The starting design is a helical minibinder of 94 residues, modelled against a LuxR family transcriptional regulator from Corynebacterium. All structures here are predictions, and every statement about binding is computed from their interfaces rather than measured.

Target sequence: MSVPEKALSVPALSKRELEVVLTWLTSVSKREVGKLLGVSEDTVRTHIARVRGKYMSVGRPASTKSDLMLRLMQDGFFDHRNA

Starting binder sequence: SADAVLRNYRRQRREVQRIIDEGPDDDGADGLSPAAVDAEVRAAALSDEGGIERFFARLAARSPRVLRRHLRRVLRFRERLVALVVDALRRHLA

In silico complex, binder last:
Amino acid sequence: MSVPEKALSVPALSKRELEVVLTWLTSVSKREVGKLLGVSEDTVRTHIARVRGKYMSVGRPASTKSDLMLRLMQDGFFDHRNA
Amino acid sequence: SADAVLRNYRRQRREVQRIIDEGPDDDGADGLSPAAVDAEVRAAALSDEGGIERFFARLAARSPRVLRRHLRRVLRFRERLVALVVDALRRHLA
């Protein structure tokens, strides 16, 4: 089943924000993300907070990592056919 | 980058596979259904900071067989999740 993307307010994520949160979904910690991307853990934390704030601003909070994954799936960032 | 994520996963997979290979055979006596194990793995893998680490620490304290069974399920789940993420990174950031 596809996400009803046209009915949702999709926030504008930068490429860097998207890279950080996608990398985070497969990572055990924000420190690991920082190591993988060559940035501080604080920078990773800031980018995740910005993404969460953007989803909050469109009325679609992403308060947990699981919520964030759901939001990204709803917004068409993943191929759902194999899920 | 997608390549960095994939290399990191493959390194972690080798480490986990070694733990599985060094552990005792799974005799299925721990009382957990496969569905219950899968649910715990999914919840831990998608929890915020420390969830998966606390999960493994709890499993290691119970027994090597319980740990080994859950680790196999973790590898299965992470393989799927990493594939989705790598594809997304390549589509949207390449």
């Amino acid at each position: 089943m596809s996400v009803p993307e046209k009915a949702l307010s999709v926030p504008a994520l930068s490429k860097r924000e998207l890279e950080v949160v996608l990398t985070w979904l497969t990572s055990v910690s924000k420190r690991e993300v920082g190591k993988l991307l060559g940035v501080s853990e604080d920078t990773v934390r800031t980018h995740i907070a910005r993404v969460r704030g953007k989803y909050m601003s469109v009325g679609r909070p992403a308060s947990t990592k699981s919520d964030l994954m759901l939001r990204l799936m709803q917004d068409g960032f993943f191929d759902h056919r194999n899920a | 980058s997608a390549d960095a994520v994939l290399r990191n996963y493959r390194r972690q997979r080798r480490e986990v596979q070694r733990i599985i290979d060094e552990g005792p055979d799974d005799d299925g006596a721990d009382g957990l259904s496969p569905a219950a194990v899968d649910a715990e793995v999914r919840a831990a893998a998608l929890s915020d900071e420390g969830g998966i680490e606390r999960f493994f620490a709890r499993l290691a304290a119970r027994s090597p067989r319980v740990l080994r069974r859950h680790l196999r399920r973790v590898l299965r789940f992470r393989e799927r999740l990493v594939a989705l993420v790598v594809d997304a990174l390549r589509r949207h950031l390449a």

The binder's fourth helix lies along a largely hydrophobic surface of the target, where its Leu81, Val85, Ala88 and Leu89 together cover the target's Leu22, Leu25, Thr26, Met69 and Phe78. Leu46, on the binder's second helix, rests against the target's Ser66 and Met69. In the loop that follows, Asp48 pairs with the target's Arg52, and Glu49 meets its Ser29 and Lys30. From the first helix, Asn8 and Gln12 hydrogen bond to the target's Glu32.

Each variant is compared with the parent sequence, meaning the best design up to that point. Changes are always in the binder.

## Variant 1: position 89

Changing Leu89 to Ser leaves computed binding about the same. Leucine on the fourth helix lies against the target's Glu19 and Leu22, whereas the small serine only grazes Leu22. Elsewhere, the binder's Leu84 and Leu93 gain contact with the target's Ala83 and Leu18, while its Asp87 comes near the like-charged Asp79. A large hydrophobic side chain seems dispensable at 89, perhaps because neighbours compensate. The change is not kept.

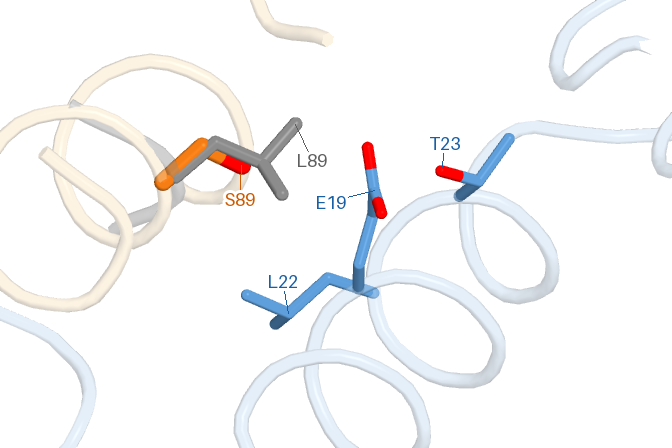
Leu89 to Ser beside the target's Glu19, Leu22 and Thr23, with the old side chain gray, the new one orange and target residues blue. Only one of the repeated predictions is pictured each time, with dashes for its possible hydrogen bonds; the text follows the consensus of the predictions, so the two can differ.

## Variant 2: positions 1, 11 and 45

The variant with Ser1 to Ala, Arg11 to Glu and Ala45 to Lys is predicted to bind far less tightly than the parent sequence. The backbone hydrogen bond from residue 1 to the target's Glu19 disappears, and neither Glu11 nor Lys45 makes a steady contact. The binder also shifts, pulling Leu46 off the target's Ser66 and Met69, and Glu49 off Ser29. That displacement may explain the loss, but it cannot be assigned to one change, and none is kept.

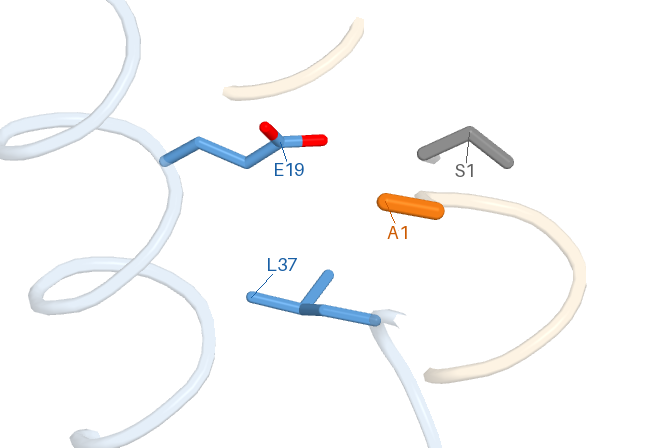
Ser1 to Ala, with the target's Glu19 and Leu37.

## Variant 3: position 84

With Leu84 changed to Ile, predicted affinity roughly holds. Leucine at this fourth-helix position only brushes the target's Met69 and Phe78, while isoleucine settles against Phe78. The side chains share their size and hydrophobicity, and the closer contact brings no evident benefit. Leu84 stays.

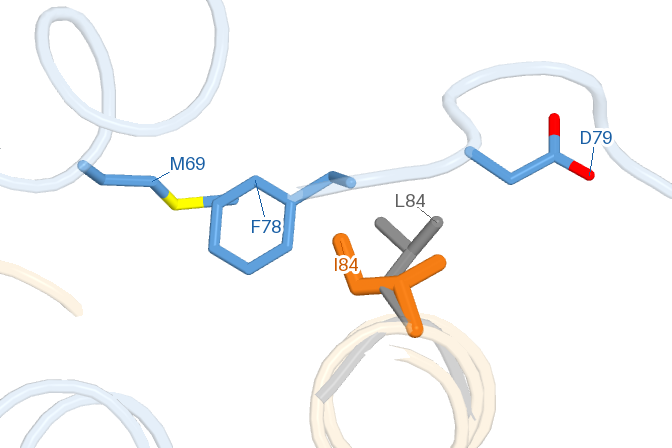
Leu84 to Ile, with the target's Met69, Phe78 and Asp79.

## Variant 4: positions 12, 81 and 84

When Gln12 to Glu, Leu81 to Tyr and Leu84 to Met are tried together, modelled binding drops sharply. Gln12 hydrogen bonds to the target's Glu32, but glutamate lacks the amide donor and brings a like charge, and the contact vanishes. Tyr81 retains the target's Met69 and trades Thr26 for Leu25 and Phe78. Met84 reaches the target's Phe78 and His80, and the binder's His92 gains a hydrogen bond to the backbone of Gly76. These additions apparently fail to offset what is lost, though the changes cannot be separated. The parent sequence stands.

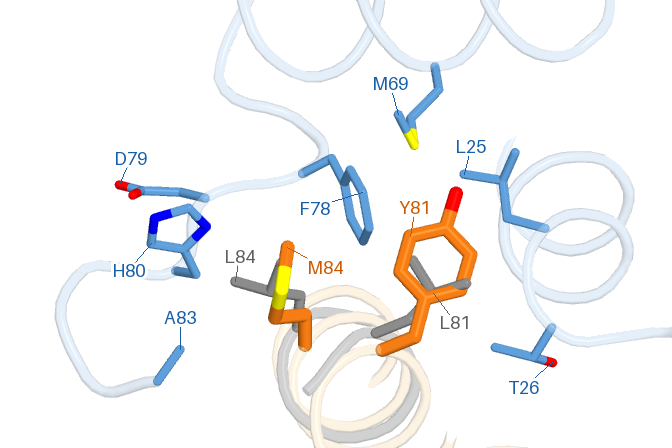
Leu81 to Tyr and Leu84 to Met, with target residues including Leu25, Thr26, Met69, Phe78 and His80.

## Variant 5: position 46

Owing to the change of Leu46 to Val, the complex is predicted to weaken. Valine meets the same target residues, Ser66 and Met69, and the binder's Glu49 even gains a salt bridge with Lys30, so the contacts alone do not explain the result. Being shorter and branched near the backbone, valine may fill the site less well. Leu46 is retained.

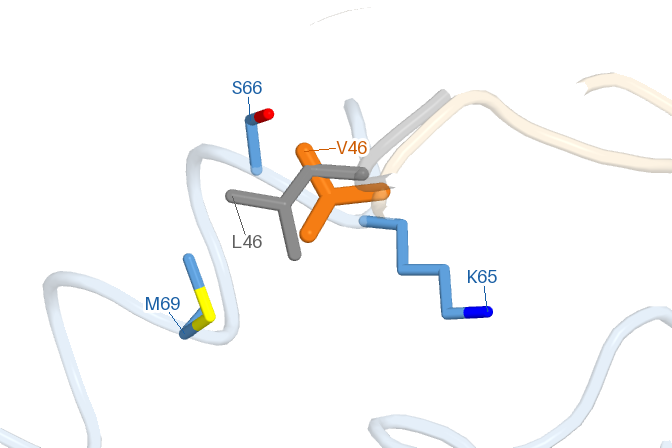
Leu46 to Val, with the target's Lys65, Ser66 and Met69.

## Variant 6: positions 49, 89 and 93

After Glu49 to Asp, Leu89 to Arg and Leu93 to Val, predicted affinity stands above that of the parent sequence. In the loop, Asp49 preserves the contact with the target's Ser29 and the hydrogen bond to the Lys30 backbone. It adds a salt bridge with Lys30 and a hydrogen bond to Trp24, although it lies near the negative Glu41.

Arg89 still lies against the target's Glu19 and Leu22, and now forms a salt bridge with Glu19 and a hydrogen bond to Thr23. Arginine suits such a mixed surface, since its hydrocarbon stem can stand in for leucine while its charged tip finds polar partners. Val93 keeps the target's Glu19 and exchanges Lys15 for Leu18, which the binder's His92 releases. The binder's Ser47 also gains a backbone hydrogen bond to Lys65. The new polar contacts plausibly account for the gain, but no single change can be credited. All three are carried forward.

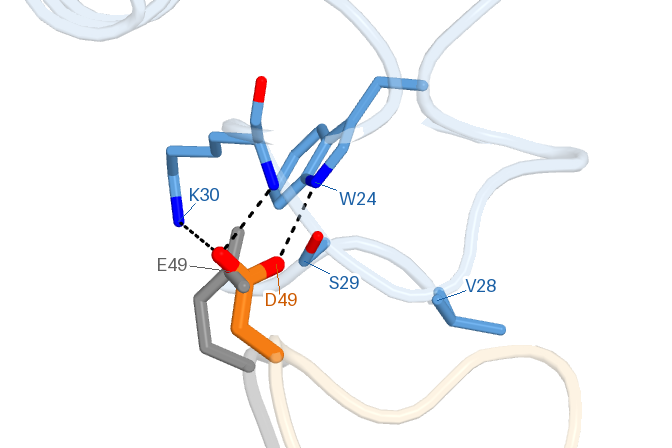
Glu49 to Asp, with the target's Trp24, Val28, Ser29 and Lys30.

## Variant 7: positions 4, 46 and 47

For Ala4 to Ser, Leu46 to Ala and Ser47 to Val, the computed result is much weaker binding. The variant cannot be placed reliably on the target, so its contacts are unknown. In the parent sequence, Ala4 only skims the target's Leu36, Leu46 rests on Ser66, and the Ser47 backbone bonds to Lys65. Shrinking Leu46 is a reasonable suspect given the valine result, although the other changes may contribute. None is kept.

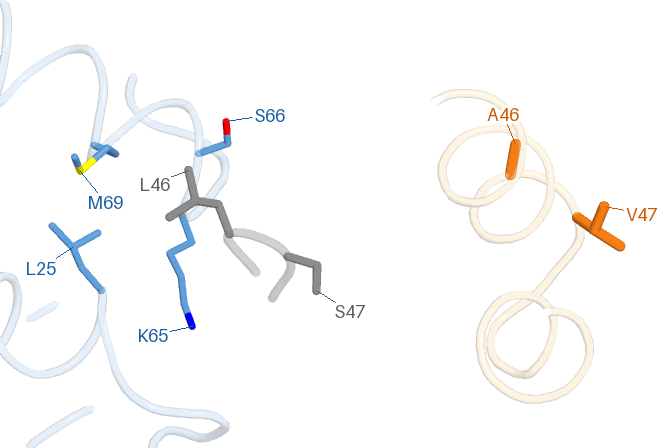
Leu46 to Ala and Ser47 to Val, laid onto the parent's pose near the target's Leu25, Lys65, Ser66 and Met69.

## Variant 8: positions 46, 53 and 81

The variant combining Leu46 to Glu, Glu53 to Met and Leu81 to Arg is expected to bind far less tightly than the parent sequence, and its position on the target is uncertain. Glu53, on the third helix, has only marginal contact with the target's Val28. The leucines matter more visibly, with Leu46 against the target's Ser66 and Leu81 against Thr26 and Met69. Placing charges at these hydrophobic contacts is probably costly, and the combination is set aside.

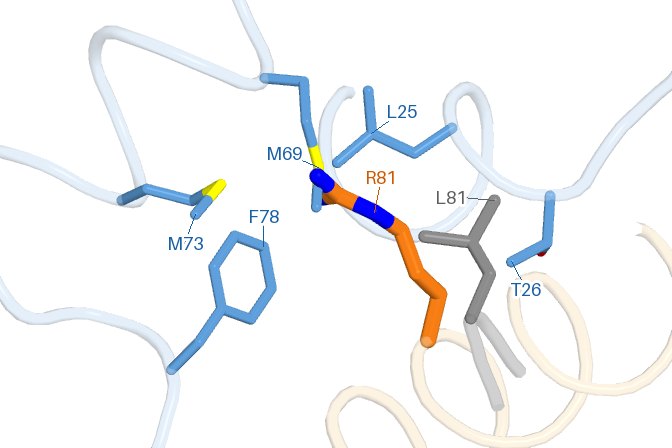
Leu81 to Arg, laid onto the parent's pose near the target's Leu25, Thr26, Met69, Met73 and Phe78.

## Variant 9: position 45

As a result of changing Ala45 to Asn, predicted affinity falls steeply, and no dependable binding arrangement emerges. Alanine makes only glancing contact with the target's Leu25, which does little to explain so large an effect. Asparagine is bulkier and less favorable in a helix, so it may disturb the end of the second helix, which presents Leu46 and the adjoining loop. Ala45 stays.

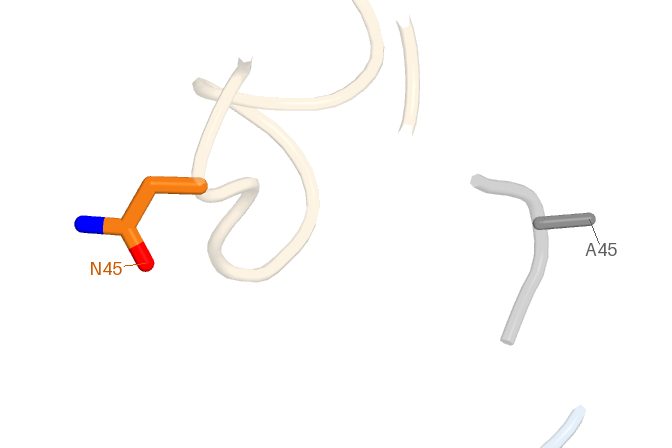
Ala45 to Asn, laid onto the parent's pose, with no target residue close enough to be drawn.

## Variant 10: position 22

When Glu22 to Ala is tried, modelled binding rises. Neither side chain at this position on the binder's first helix makes steady contact with the target, so the interface offers no explanation. Alanine may stabilize the helix, or the removal of a negative charge may help indirectly. Ala22 joins the parent sequence.

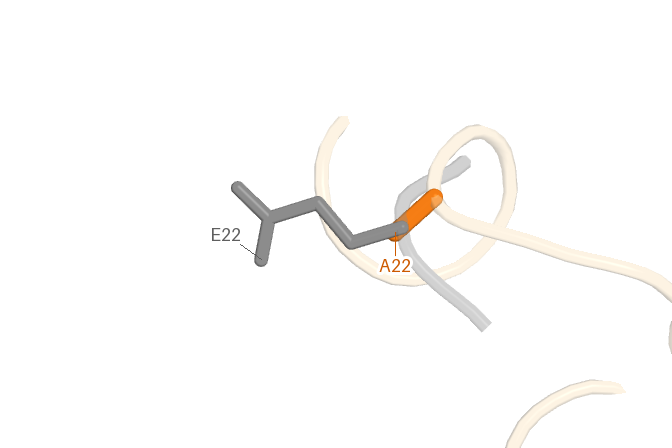
Glu22 to Ala, with no target residue close enough to be drawn.

## Variant 11: position 46

With Leu46 changed to Tyr, the complex is predicted to weaken greatly. Leucine sits against the target's Ser66 and Met69, whereas the tyrosine variant finds no convincing placement. Since the smaller valine also fares worse, the site appears to select for leucine's shape, with little room for a rigid ring and its hydroxyl. The change is discarded.

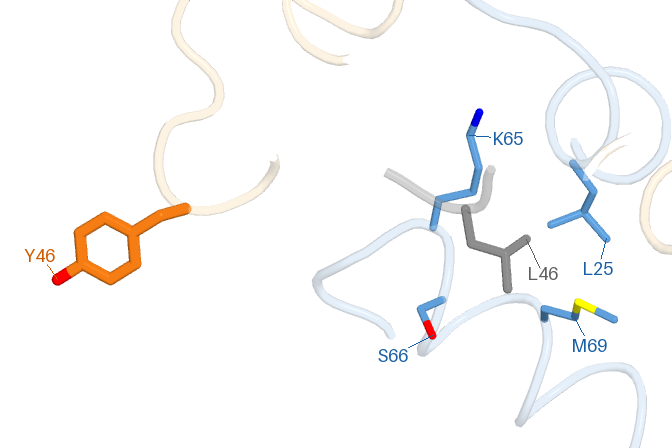
Leu46 to Tyr, laid onto the parent's pose near the target's Leu25, Lys65, Ser66 and Met69.

## Variant 12: position 88

After Ala88 to Tyr, computed affinity stands far below that of the parent sequence. Alanine fits against the target's Leu22 and Phe78. Tyrosine keeps Leu22 but reaches Leu18 and Phe77, and the binder's Leu81 picks up Phe78. Meanwhile, the binder's loop loses hydrogen bonds, those from Ser47 and Asp48 to the target's Lys65 and from Gly50 to Val28. The ring may act as a wedge beneath the fourth helix, unseating the loop some distance away. Ala88 is retained.

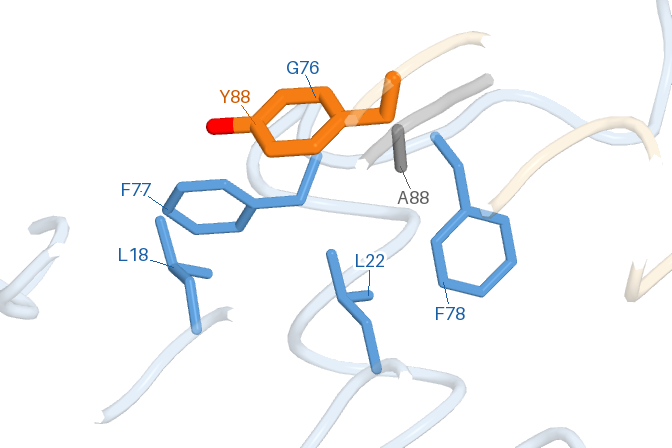
Ala88 to Tyr, with the target's Leu18, Leu22, Gly76, Phe77 and Phe78.

## Variant 13: positions 46, 47 and 84

Leu46 to Phe, Ser47 to Ala and Leu84 to Arg together give much weaker computed binding. Phe46 still meets the target's Ser66 and Met69, but Ala47 loses the backbone hydrogen bond to Lys65. Arg84 stays on the target's Phe78 and exchanges Ala83 for Asp79. The binder's Leu81 moves from Met69 to Phe78, Val85 also gains Phe78, and His92 bonds to the Gly76 backbone, while Asp48 loses its salt bridge with the target's Arg52. As with Tyr88, gains along the fourth helix seem a poor exchange for the loop's polar contacts. The cause is not isolated, and no change is kept.

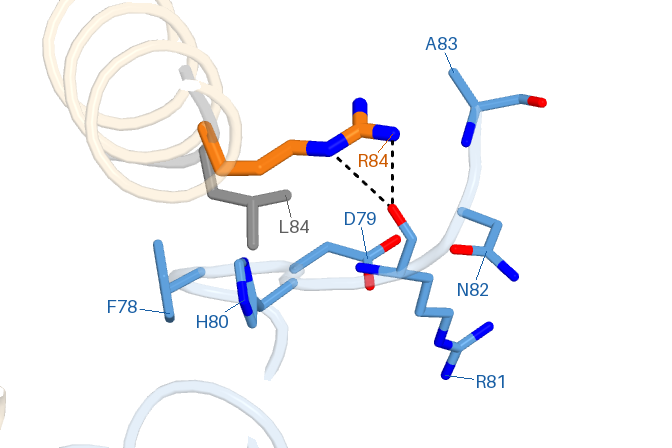
Leu84 to Arg, with target residues including Phe78, Asp79, His80 and Ala83.

## Variant 14: positions 49, 92 and 93

The variant carrying Asp49 to Tyr, His92 to Ser and Val93 to Lys is predicted to bind far less tightly than the parent sequence, with no trustworthy docked structure. Tyrosine cannot reproduce the salt bridge to the target's Lys30. Serine is probably too short to replace His92 against the target's Phe77, and lysine puts a charge where Val93 meets Leu18 and Glu19. Any of these could contribute, and all are dropped.

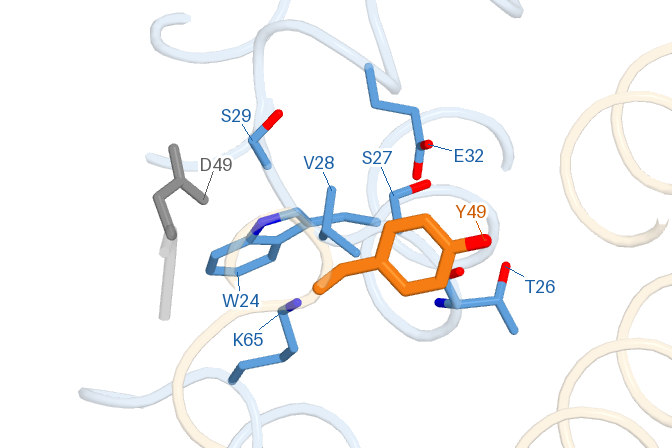
Asp49 to Tyr, laid onto the parent's pose near target residues including Trp24, Val28, Ser29 and Glu32.

## Variant 15: positions 5, 12 and 45

As a result of Val5 to Ala, Gln12 to Leu and Ala45 to Arg, expected affinity decreases markedly, and the binder's placement is unresolved. Val5 only grazes the target's Thr23 and Thr26, but Gln12 supplies a hydrogen bond to Glu32 that leucine's side chain cannot make. Arginine also enlarges position 45, where asparagine alone is poorly tolerated. Either could explain the loss, and the parent sequence stands.

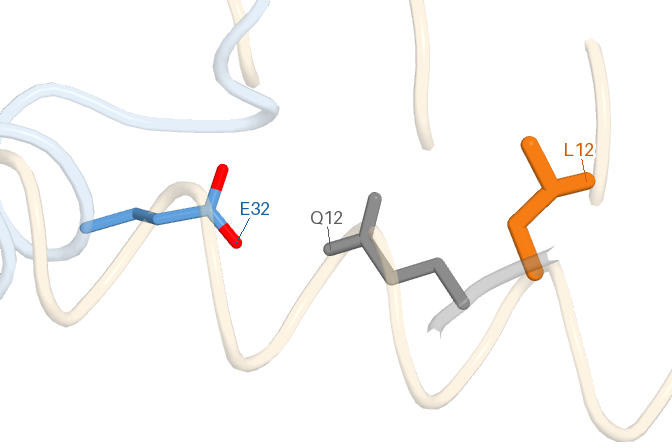
Gln12 to Leu, laid onto the parent's pose near the target's Glu32.

## Variant 16: positions 45, 49 and 53

When Ala45 to Met, Asp49 to Leu and Glu53 to His are tried together, modelled binding drops sharply, and the complex has no reliable geometry. Leucine removes the charge that pairs with the target's Lys30, while Ala45 and Glu53 have only slight target contact to lose. Methionine favors helices, so if position 45 contributes here, size is a likelier reason than helix preference. The changes are not kept.

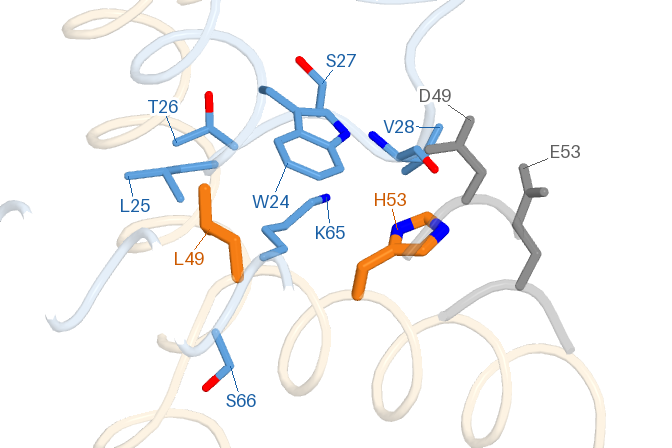
Asp49 to Leu and Glu53 to His, laid onto the parent's pose near target residues including Trp24, Val28, Lys65 and Ser66.

## The resulting design and what the target favors

The best design overall is variant 10, which differs from the start by Glu22 to Ala, Glu49 to Asp, Leu89 to Arg and Leu93 to Val. It is predicted to bind far better than the starting design, and its interface is modelled with confidence.

Final binder sequence: SADAVLRNYRRQRREVQRIIDAGPDDDGADGLSPAAVDAEVRAAALSDDGGIERFFARLAARSPRVLRRHLRRVLRFRERLVALVVDARRRHVA

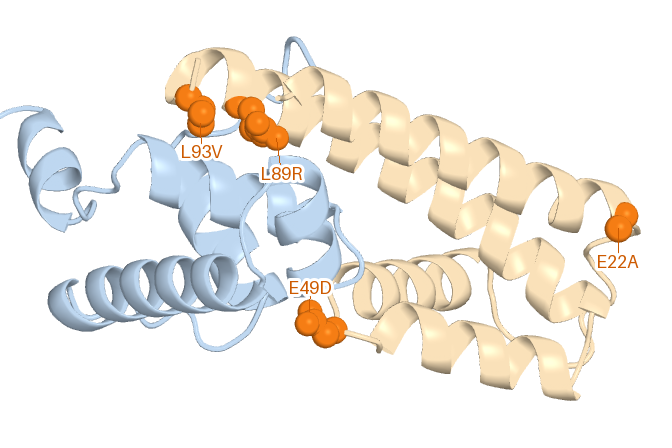
The whole final complex, with the target pale blue, the binder pale orange and side chains that differ from the start as orange spheres.

The predictions favor a fourth helix that presents compact hydrophobic side chains, Leu81, Val82, Val85 and Ala88, to the target's Leu22, Leu25, Thr26, Met69 and Phe78. Position 88 appears to need a small residue, while 84 accepts leucine or isoleucine. Toward the helix's end, the favored design pairs Arg89 with the target's Glu19 and Arg91 with Asp79, and sets His92 against Phe77 and Val93 against Leu18.

On the second helix, the predictions favor alanine at 45 and leucine at 46. The adjoining loop does best with Asp48 facing the target's Arg52, Asp49 facing Lys30, and its backbone bonded to Lys65 and Val28. On the first helix, the amides of Asn8 and Gln12 suit the target's Glu32, and alanine is preferred to glutamate at 22, away from the interface.

The clearest things to avoid are valine or tyrosine at 46, asparagine at 45 and tyrosine at 88. Combined changes also argue, less directly, against larger residues at 45, replacing Gln12 or Leu81, and removing the negative charge at 49. Added contact along the fourth helix is not predicted to help when the loop loses its hold on the target.